Shaping a nanobody against an HPt domain

The target was an HPt domain-containing protein from an unclassified member of the Gemmatimonadota, and the sequence used may represent a single domain. The site was a largely helical surface on which aromatic side chains and alanines lay among charged residues.

Target sequence: MVSDDRLEALMRELRAQYLGDADARVAELWSDMARVEAGEREALDELRRRFHKLAGSGGSYGLDDVTTYSREGERAAKRLLDAGAPPDDAAFAELTTHVRHVADAFAAAKNADPGRLTEG

Starting nanobody: QVQLVQSGGGLVQAGGSLRLSCAASVRSSSLILIGWYRQAPGKQRELVADIFKLGTTIYADSGKGRFTISRDNAKNTVYLQMNRLKPEDTAVYYCHAIVFSRTYKDAWGQGTQVTVSS

Here is the predicted structure of the unmutated complex.
């Protein structure tokens, strides 16, 4: 039998690990954005897949904003893939906005957990 | 280590203009994006403008129509032209870059004060 206190502690630990990986996940999104700007063939679908994974996971760790913004990014990337053409400037800016919102959501969540700061 | 060397800024009357500059120690080809954030006293740091490697620009709503980001690839320098400045634009402005060569890096300049008096 798991007490409510032990379950809360486990969830805090899992959330901290998820947040500890956030910088790498955000870096991957930005790397894909640079490849999308350069016109690399696989980049847009890879970006869509990364957004999909983040949308599926954020809510499990209490990061609803990560889920919301990632779902928006996934939808935008899918529309562009379905259209079969490289994004124009407006579409590129829309994708960038979704990446930035995901990055900001992770940063906000890290600031809200001040007892867990990652060293270097 | 990536270094971002900022210049520009200072005190200006409302309605005036300033140009901020940020010179990067890495070649433009290594920059995924570069731009500016700003932070007013007691507030969170917020995006002002970005420019991507191939020239795509993004502006936050707060400066849209008044601010223009541009760059000179030969000098590895980005500029923020700020027109029709308002007291609400008073903040420390930070150059920010996302750099990828062998590894991914997030780099910040030292900040420059912009003060807009009424």
């Amino acid at each position: 039998m798991v007490s409510d206190d032990r379950l809360e502690a486990l969830m805090r630990e899992l959330r901290a690990q998820y947040l500890g990986d956030a910088d790498a996940r955000v870096a991957e999104l930005w790397s894909d954005m640079a490849r999308v700007e350069a016109g690399e063939r696989e980049a847009l679908d890879e970006l869509r897949r990364r957004f999909h994974k983040l949308a599926g996971s954020g809510g499990s760790y209490g990061l609803d904003d990560v889920t919301t913004y990632s779902r928006e990014g996934e939808r935008a990337a899918k529309r562009l893939l379905d259209a079969g053409a490289p994004p124009d400037d407006a579409a590129f800016a829309e994708l960038t906005t979704h990446v930035r919102h995901v990055a900001d959501a992770f940063a906000a969540a890290k600031n809200a957990d001040p007892g867990r700061l990652t060293e270097g | 280590q990536v270094q971002l060397v900022q210049s520009g800024g200072g005190l200006v009357q409302a309605g005036g203009s300033l140009r901020l500059s940020c010179a990067a120690s890495v070649r433009s080809s290594s920059l995924i994006l570069i731009g500016w954030y700003r932070q007013a006293p007691g507030k969170q740091r917020e995006l002002v403008a970005d420019i991507f490697k191939l020239g795509t620009t993004i502006y936050a709503d707060s400066g849209k129509g008044r601010f223009t980001i541009s760059r000179d690839n030969a000098k590895n320098t980005v500029y923020l032209q700020m027109n029709r400045l308002k007291p609400e634009d008073t903040a420390v402005y930070y150059c920010h870059a996302i750099v990828f060569s062998r590894t991914y890096k997030d780099a910040w300049g030292q900040g420059t004060q912009v003060t807009v008096s009424s």

All structures and binding effects described here were computed, not measured. Residues are numbered sequentially along each chain, without antibody numbering conventions.

In the starting model, the binder's Ile32 and Leu33 (CDR1), Phe52 (CDR2) and Ile98 (CDR3) gathered around target Trp30. CDR2 also hydrogen-bonded to target Glu37, while binder Tyr104 in CDR3 rested against target Ala27. This design served as the first lead, and each mutant was made from and compared with the current lead, the best design up to that point.

1. Phe52→Ile was predicted to bind far worse. The original CDR2 ring had reached target Trp30, Glu37, Phe92 and Thr96, whereas the mutant could not be placed reliably on the target. Isoleucine is also hydrophobic, so the loss suggested that this patch needed the reach or flat face of the ring.

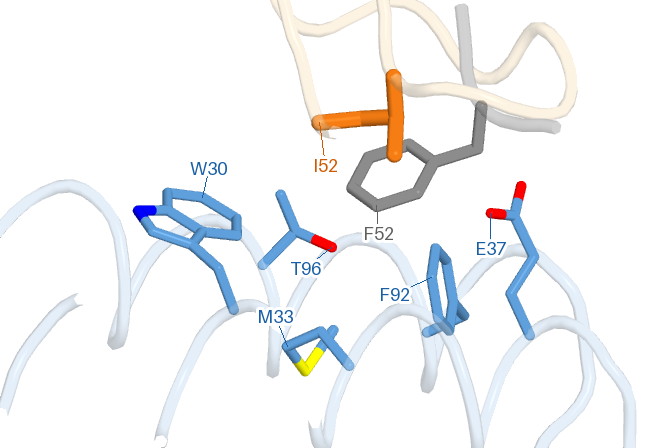
Binder Phe52→Ile is shown with the old side chain gray, the new one orange, and target Trp30, Met33, Glu37, Phe92 and Thr96 blue. In every panel, a dashed line is a polar contact in that particular model; the text counts only contacts that most of the models share.

2. The mutant Ile32→Lys + Asp50→Tyr + Ile98→Val + Tyr104→Phe was predicted to bind worse. Both isoleucines had lain against target Trp30, Asp50 had grazed target Arg100, and Tyr104 had met target Ala27. No dependable binding arrangement emerged. Poorer hydrophobic cover for the tryptophan was plausible, but no single substitution could be blamed.

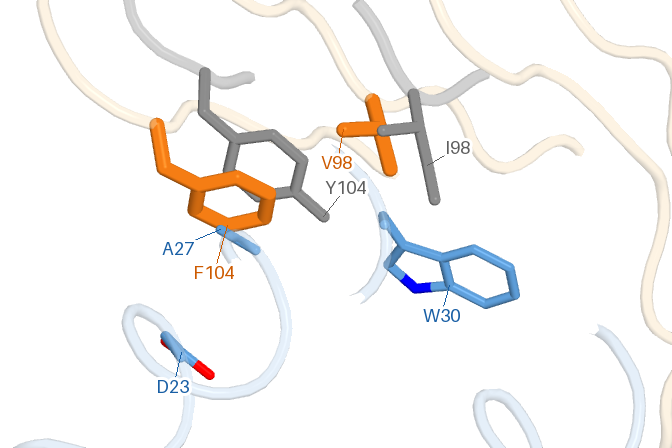
Binder Tyr104→Phe and Ile98→Val are shown with target Asp23, Ala27 and Trp30.

3. With Thr56→Leu + Tyr104→Phe, predicted binding was much worse. Thr56 in CDR2 had hydrogen-bonded to target Glu37 and touched target Phe92, and a leucine side chain cannot make such a bond. The mutant's placement was uncertain, however, and the simultaneous loss of the tyrosine hydroxyl in CDR3 may also have mattered.

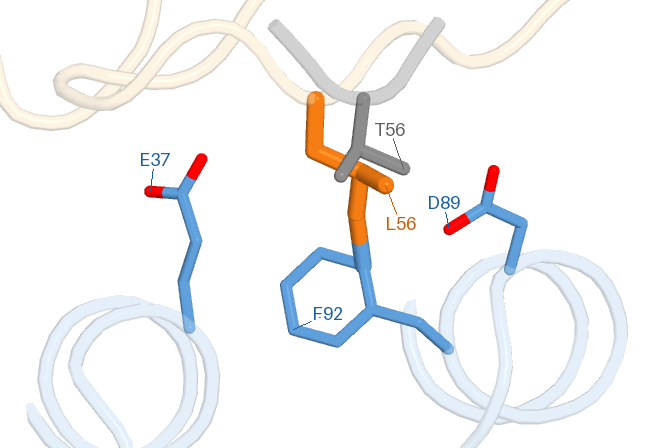
Binder Thr56→Leu appears beside target Glu37, Asp89 and Phe92.

4. Leu33→Trp + Lys53→Arg + Leu54→Asn + Ile98→Val was predicted to bind far worse. Leu33 and Ile98 had contacted target Trp30, Leu54 had covered target Glu37 and Ala38, and Lys53 had only brushed that glutamate. Crowding by the new tryptophan or lost hydrophobic contact could have contributed, but there was no trustworthy complex in which to check.

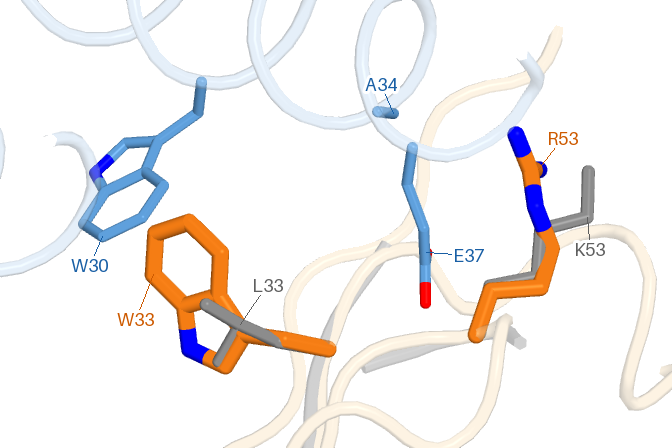
Binder Leu33→Trp and Lys53→Arg are overlaid on the earlier design's pose, with target Trp30, Ala34 and Glu37.

5. The single substitution Lys53→Asn gave worse predicted binding. This CDR2 lysine had scarcely reached target Glu37, yet the mutant had no well-defined position on the target. The contacts did not explain the result, although removing a positive charge near an acidic residue may have played a part.

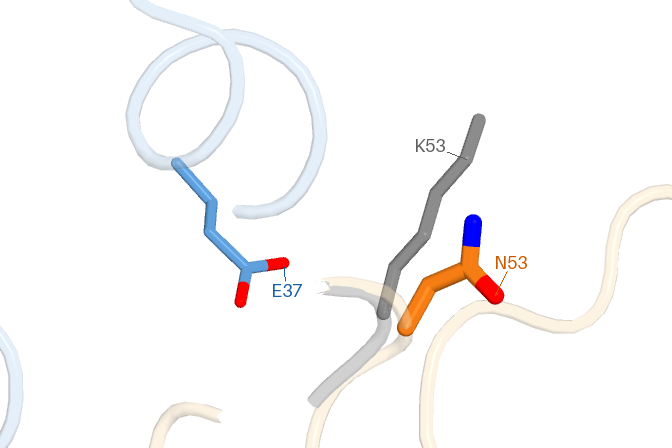
Binder Lys53→Asn is drawn next to target Glu37.

6. Phe52→Trp + Gly55→Ile was predicted to bind much worse. Phe52 had fitted against target Trp30 and Phe92, and the Gly55 backbone had bonded to target Glu37. The mutant yielded no convincing complex. Both substitutions added bulk to CDR2, which may have crowded the site or distorted the loop.

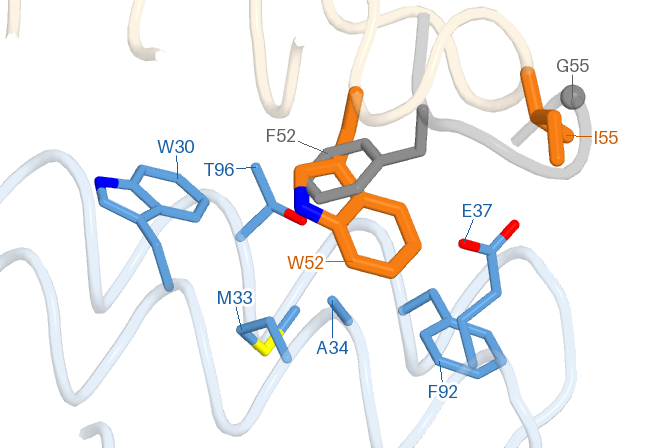
Binder Phe52→Trp and Gly55→Ile are shown among target Trp30, Met33, Ala34, Glu37, Phe92 and Thr96.

7. The mutant Lys53→Gly + Arg102→Gly was predicted to bind better. Where lysine had grazed target Glu37, Gly53 formed a backbone hydrogen bond to it, and binder Tyr37 gained a hydrogen bond to target Arg100. Glycine's flexibility may have helped CDR2 settle around the carboxylate. Binder position 102 in CDR3 made no lasting contact before or after, though an indirect contribution remained possible. Both substitutions passed into the current lead.

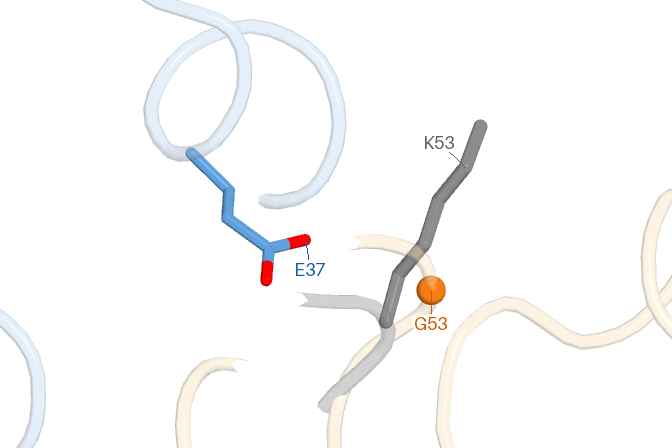
Binder Lys53→Gly is drawn next to target Glu37.

8. With Phe100→Val, the nanobody was predicted to bind far better. Both side chains at this CDR3 position rested on target Ala27. Elsewhere, binder Phe52 gained contact with target Met33, while binder Leu47 and Ile58 parted from target Arg100 and Phe92, respectively. The smaller valine may have let the loop sit more comfortably against the helix, although the contacts alone did not explain so large a gain. This mutant became the current lead.

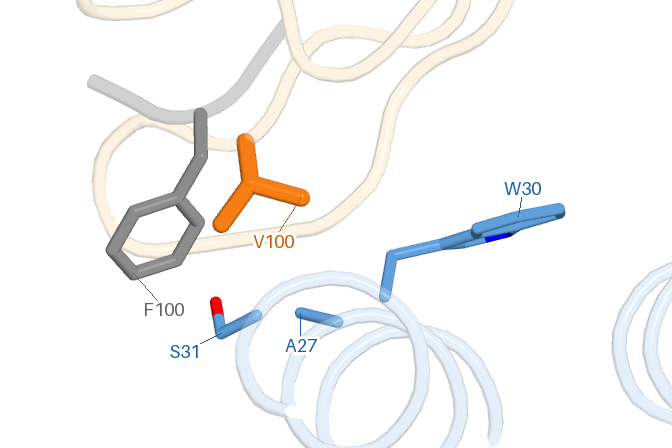
Binder Phe100→Val appears with target Ala27, Trp30 and Ser31.

9. Ile32→Ala + Leu33→Val + Ile34→Ala + Tyr104→Phe was predicted to bind far worse. In CDR1, Ala32 no longer reached target Trp30, Val33 still did, and position 34 stayed out of contact. Phe104 kept the contacts that the tyrosine by then made with target Asp23, Val26, Ala27 and Trp30. Trimming CDR1 may have loosened the packing around the tryptophan, but that effect was not separated from the loss of the hydroxyl.

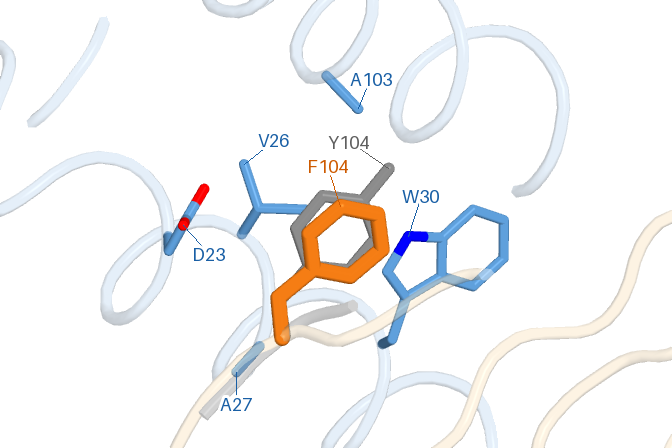
Binder Tyr104→Phe is shown with target Asp23, Val26, Ala27, Trp30 and Ala103.

10. Predicted binding was worse for Phe52→Val + Tyr104→Ser. Val52 retained target Glu37 and Phe92 but lost Trp30, Met33 and Thr96. Ser104 stayed against target Val26 and Ala27 and formed a backbone-to-backbone hydrogen bond with target Asp23, but it too lost Trp30. The new bond apparently could not make up for the missing aromatic surface.

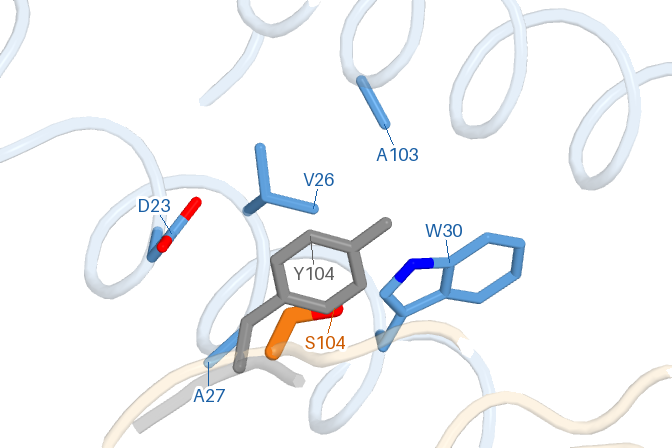
Binder Tyr104→Ser is shown with target Asp23, Val26, Ala27, Trp30 and Ala103.

11. The mutant Ser29→Phe + Thr56→Arg + Thr103→Ile + Asp106→Glu was predicted to bind better. Arg56 gave up threonine's side-chain bond to target Glu37 but kept the backbone bond and the packing. It also reached a target loop, forming a salt bridge with Asp89 and hydrogen bonds to the backbone of Pro87 and Asp88, a role suited to a long, positively charged donor. In CDR3, Ile103 settled against target Asp23, and Tyr104 gained a backbone bond to that residue. Binder Phe29 made no stable contact, Glu106 lay near the like-charged target Asp104, and Tyr37 lost its bond to target Arg100. Arginine offered an attractive explanation, but its effect was not isolated. All four substitutions entered the current lead.

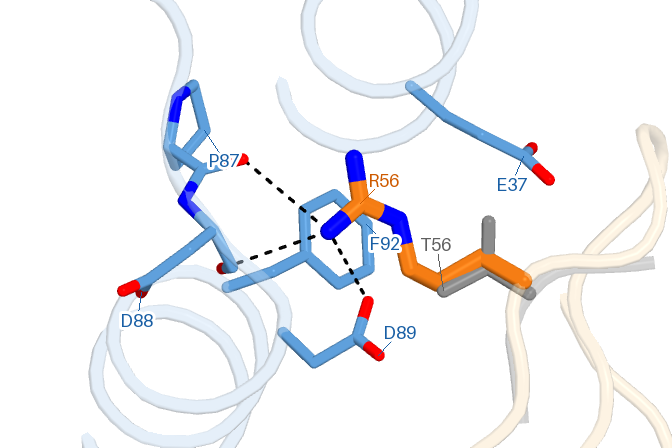
Binder Thr56→Arg appears with target Glu37, Pro87, Asp88, Asp89 and Phe92.

12. Ile32→Lys + Asp50→Gly + Arg56→Tyr + Ile103→Trp was predicted to bind much worse. The binder shifted, and Lys32 left target Trp30 for contact with target Ala34 and a salt bridge to target Glu40. Gly50 lacked the salt bridge that Asp50 made with target Arg100 in the current lead, Tyr56 lost the bonds to the target loop, and Trp103 lost target Asp23. The new ion pair evidently did not offset such widespread losses.

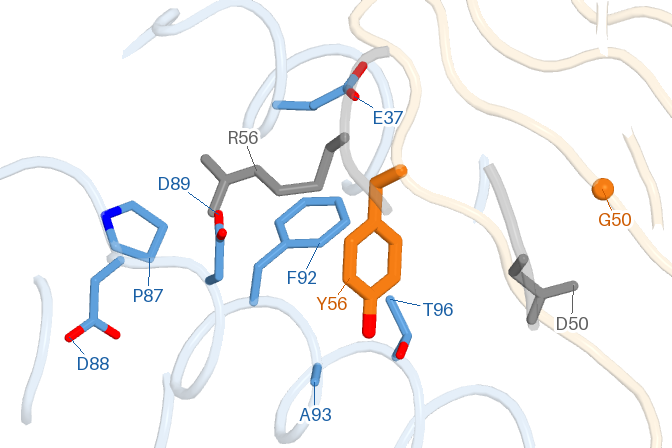
Binder Arg56→Tyr and Asp50→Gly are drawn with target Glu37, Pro87, Asp88, Asp89, Phe92, Ala93 and Thr96.

13. With Leu54→Phe + Gly102→Asn + Ile103→Thr + Tyr104→Trp, predicted binding was essentially unchanged. Phe54 preserved leucine's contacts with target Glu37 and Ala38, while Asn102 and Thr103 only skimmed the surface. Trp104 extended to target Ala103 but lost the backbone bond to target Asp23. Elsewhere, binder Phe52 lost target Trp30, binder Tyr37 regained target Arg100, and binder Glu106 no longer lay close to target Asp104. Gains and losses may have cancelled, and the current lead was retained.

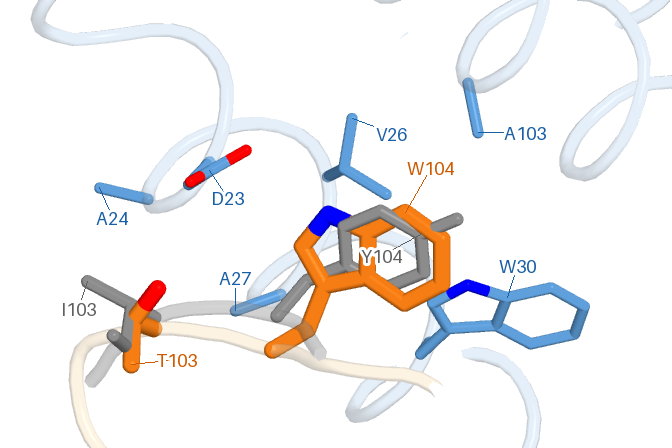
Binder Tyr104→Trp and Ile103→Thr are shown with target Asp23, Ala24, Val26, Ala27, Trp30 and Ala103.

14. The pair Gly53→Lys + Arg56→Trp was predicted to bind worse. Lys53 lost the backbone bond to target Glu37. Trp56 reached target Pro87 but reproduced neither arginine's hydrogen bonds to the loop nor its salt bridge with target Asp89. Bulk seemed a poor replacement for those polar interactions, although either substitution could have caused the decline.

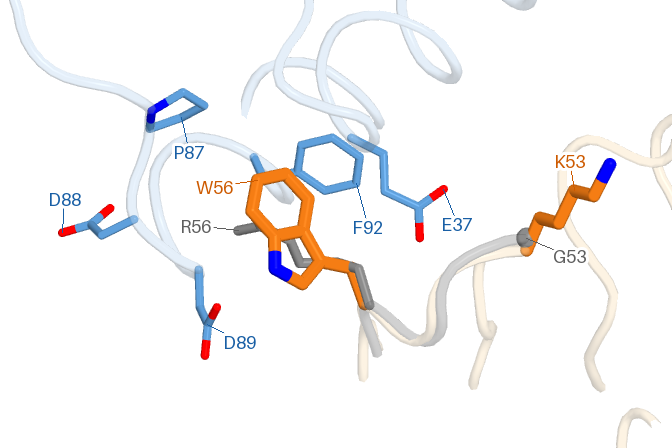
Binder Arg56→Trp and Gly53→Lys appear with target Glu37, Pro87, Asp88, Asp89 and Phe92.

15. Ile32→Val + Gly53→Lys + Arg56→Thr + Ile103→Thr gave far worse predicted binding. Val32 still touched target Trp30, and here Lys53 kept the backbone bond to target Glu37, so that bond did not strictly require glycine. Thr56 bonded to the same glutamate but fell short of the target loop. Thr103 lost its packing on target Asp23, and Tyr104 its backbone bond there. Weakening both edges of the interface together was a plausible cause.

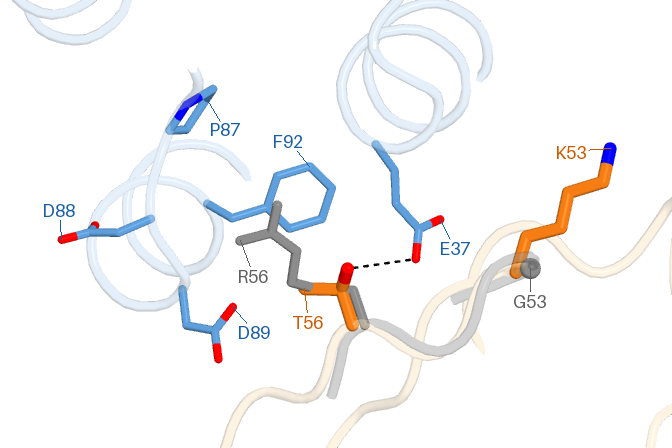
Binder Arg56→Thr and Gly53→Lys appear with target Glu37, Pro87, Asp88, Asp89 and Phe92.

16. Ile34→Met was predicted to bind about as well as the current lead. Neither side chain at this CDR1 position made a persistent contact with the target, which probably explained the tolerance. Binder Phe52 picked up target Met33 without evident benefit, and the substitution was not carried forward.

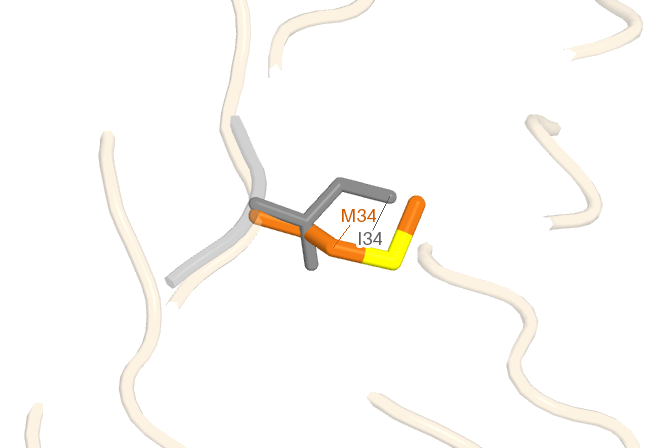
Binder Ile34→Met is shown with no target residue near enough to be drawn.

17. The mutant Phe52→Leu + Tyr104→Phe was predicted to bind far worse. Leu52 kept target Glu37 and Phe92 but lost Trp30 and Thr96, and binder Arg56 lost its bond to the backbone of target Asp88. Phe104 retained the tyrosine's contacts and added target Ala103. The result echoed the earlier aliphatic replacements of Phe52, though the CDR3 substitution could have shared responsibility.

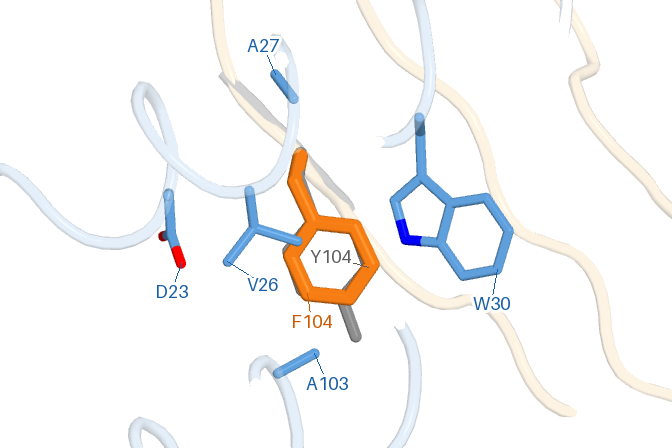
Binder Tyr104→Phe is drawn among target Asp23, Val26, Ala27, Trp30 and Ala103.

18. For Ile32→Leu + Tyr104→Phe, predicted binding was much worse. Leu32 still lay against target Trp30, Phe104 kept the tyrosine's packing and backbone bond, and binder Tyr37 gained a bond to target Arg100. The contacts therefore offered no explanation. Isoleucine's branching or tyrosine's hydroxyl may have mattered in a subtler way.

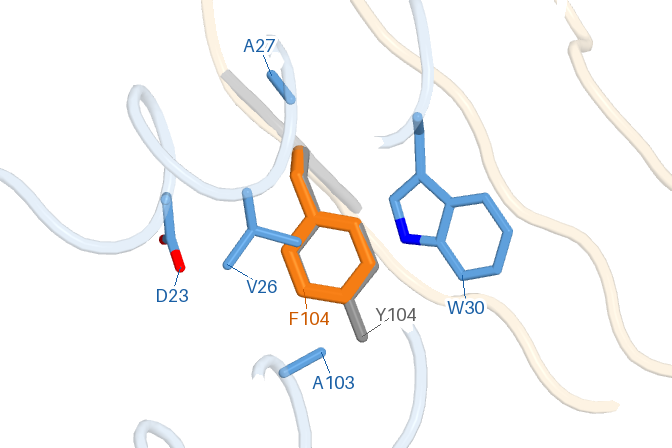
Binder Tyr104→Phe appears beside target Asp23, Val26, Ala27, Trp30 and Ala103.

19. Asp50→Arg + Phe52→Tyr + Gly53→Gln + Arg56→Tyr was predicted to bind far worse. These CDR2 substitutions reversed the charge that had paired with target Arg100, added a hydroxyl to the ring beside target Trp30 and Phe92, replaced a glycine bonded to target Glu37, and removed the partner of target Asp89. The mutant could not be positioned with confidence, so charge repulsion was only one of several possible causes.

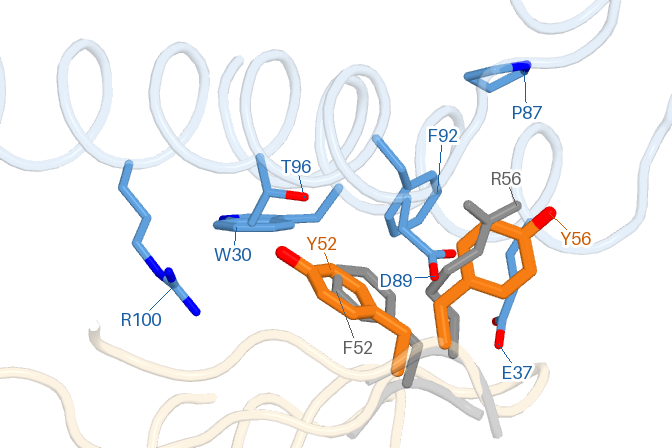
Binder Arg56→Tyr and Phe52→Tyr are overlaid on the earlier design's pose, with target Trp30, Glu37, Pro87, Asp89, Phe92, Thr96 and Arg100.

The best design overall was mutant 11, which carried Ser29→Phe + Lys53→Gly + Thr56→Arg + Phe100→Val + Arg102→Gly + Thr103→Ile + Asp106→Glu. Its interface was modelled with confidence, and it was predicted to bind far better than the starting nanobody.

Final sequence: QVQLVQSGGGLVQAGGSLRLSCAASVRSFSLILIGWYRQAPGKQRELVADIFGLGRTIYADSGKGRFTISRDNAKNTVYLQMNRLKPEDTAVYYCHAIVVSGIYKEAWGQGTQVTVSS

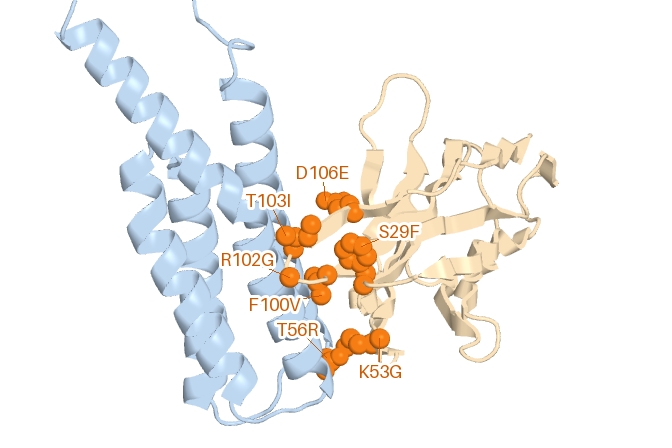
The final complex is shown with the target pale blue, the binder pale orange, and the side chains that differ from the start as orange spheres.

The predictions favored a binder that enclosed target Trp30 with hydrophobic side chains, supplied by Ile32, Leu33, Phe52, Ile98 and Tyr104. Phenylalanine was preferred at binder position 52, where isoleucine alone was very costly and every other replacement occurred in a poorer mutant. Against target Ala27, a compact valine at binder position 100 was strongly favored over phenylalanine, the only gain traced to a single substitution.

Around that center, the predictions favored matched polar groups. The binder backbone from Gly53 to Arg56 bonded to target Glu37, the long, positive Arg56 side chain engaged the target loop at Pro87 to Asp89, and the acidic binder Asp50 paired with target Arg100. At the other edge, binder Ile103 and Tyr104 held target Asp23.

The predictions disfavored mutants that trimmed the packing around target Trp30, replaced binder Ile32, removed the charge of binder Asp50 or Arg56, or put phenylalanine or serine at binder position 104, although those lessons came mostly from combined substitutions. Methionine at binder position 34 was tolerated, as were phenylalanine at 54 and tryptophan at 104 within one combination, but neither mutant improved predicted binding.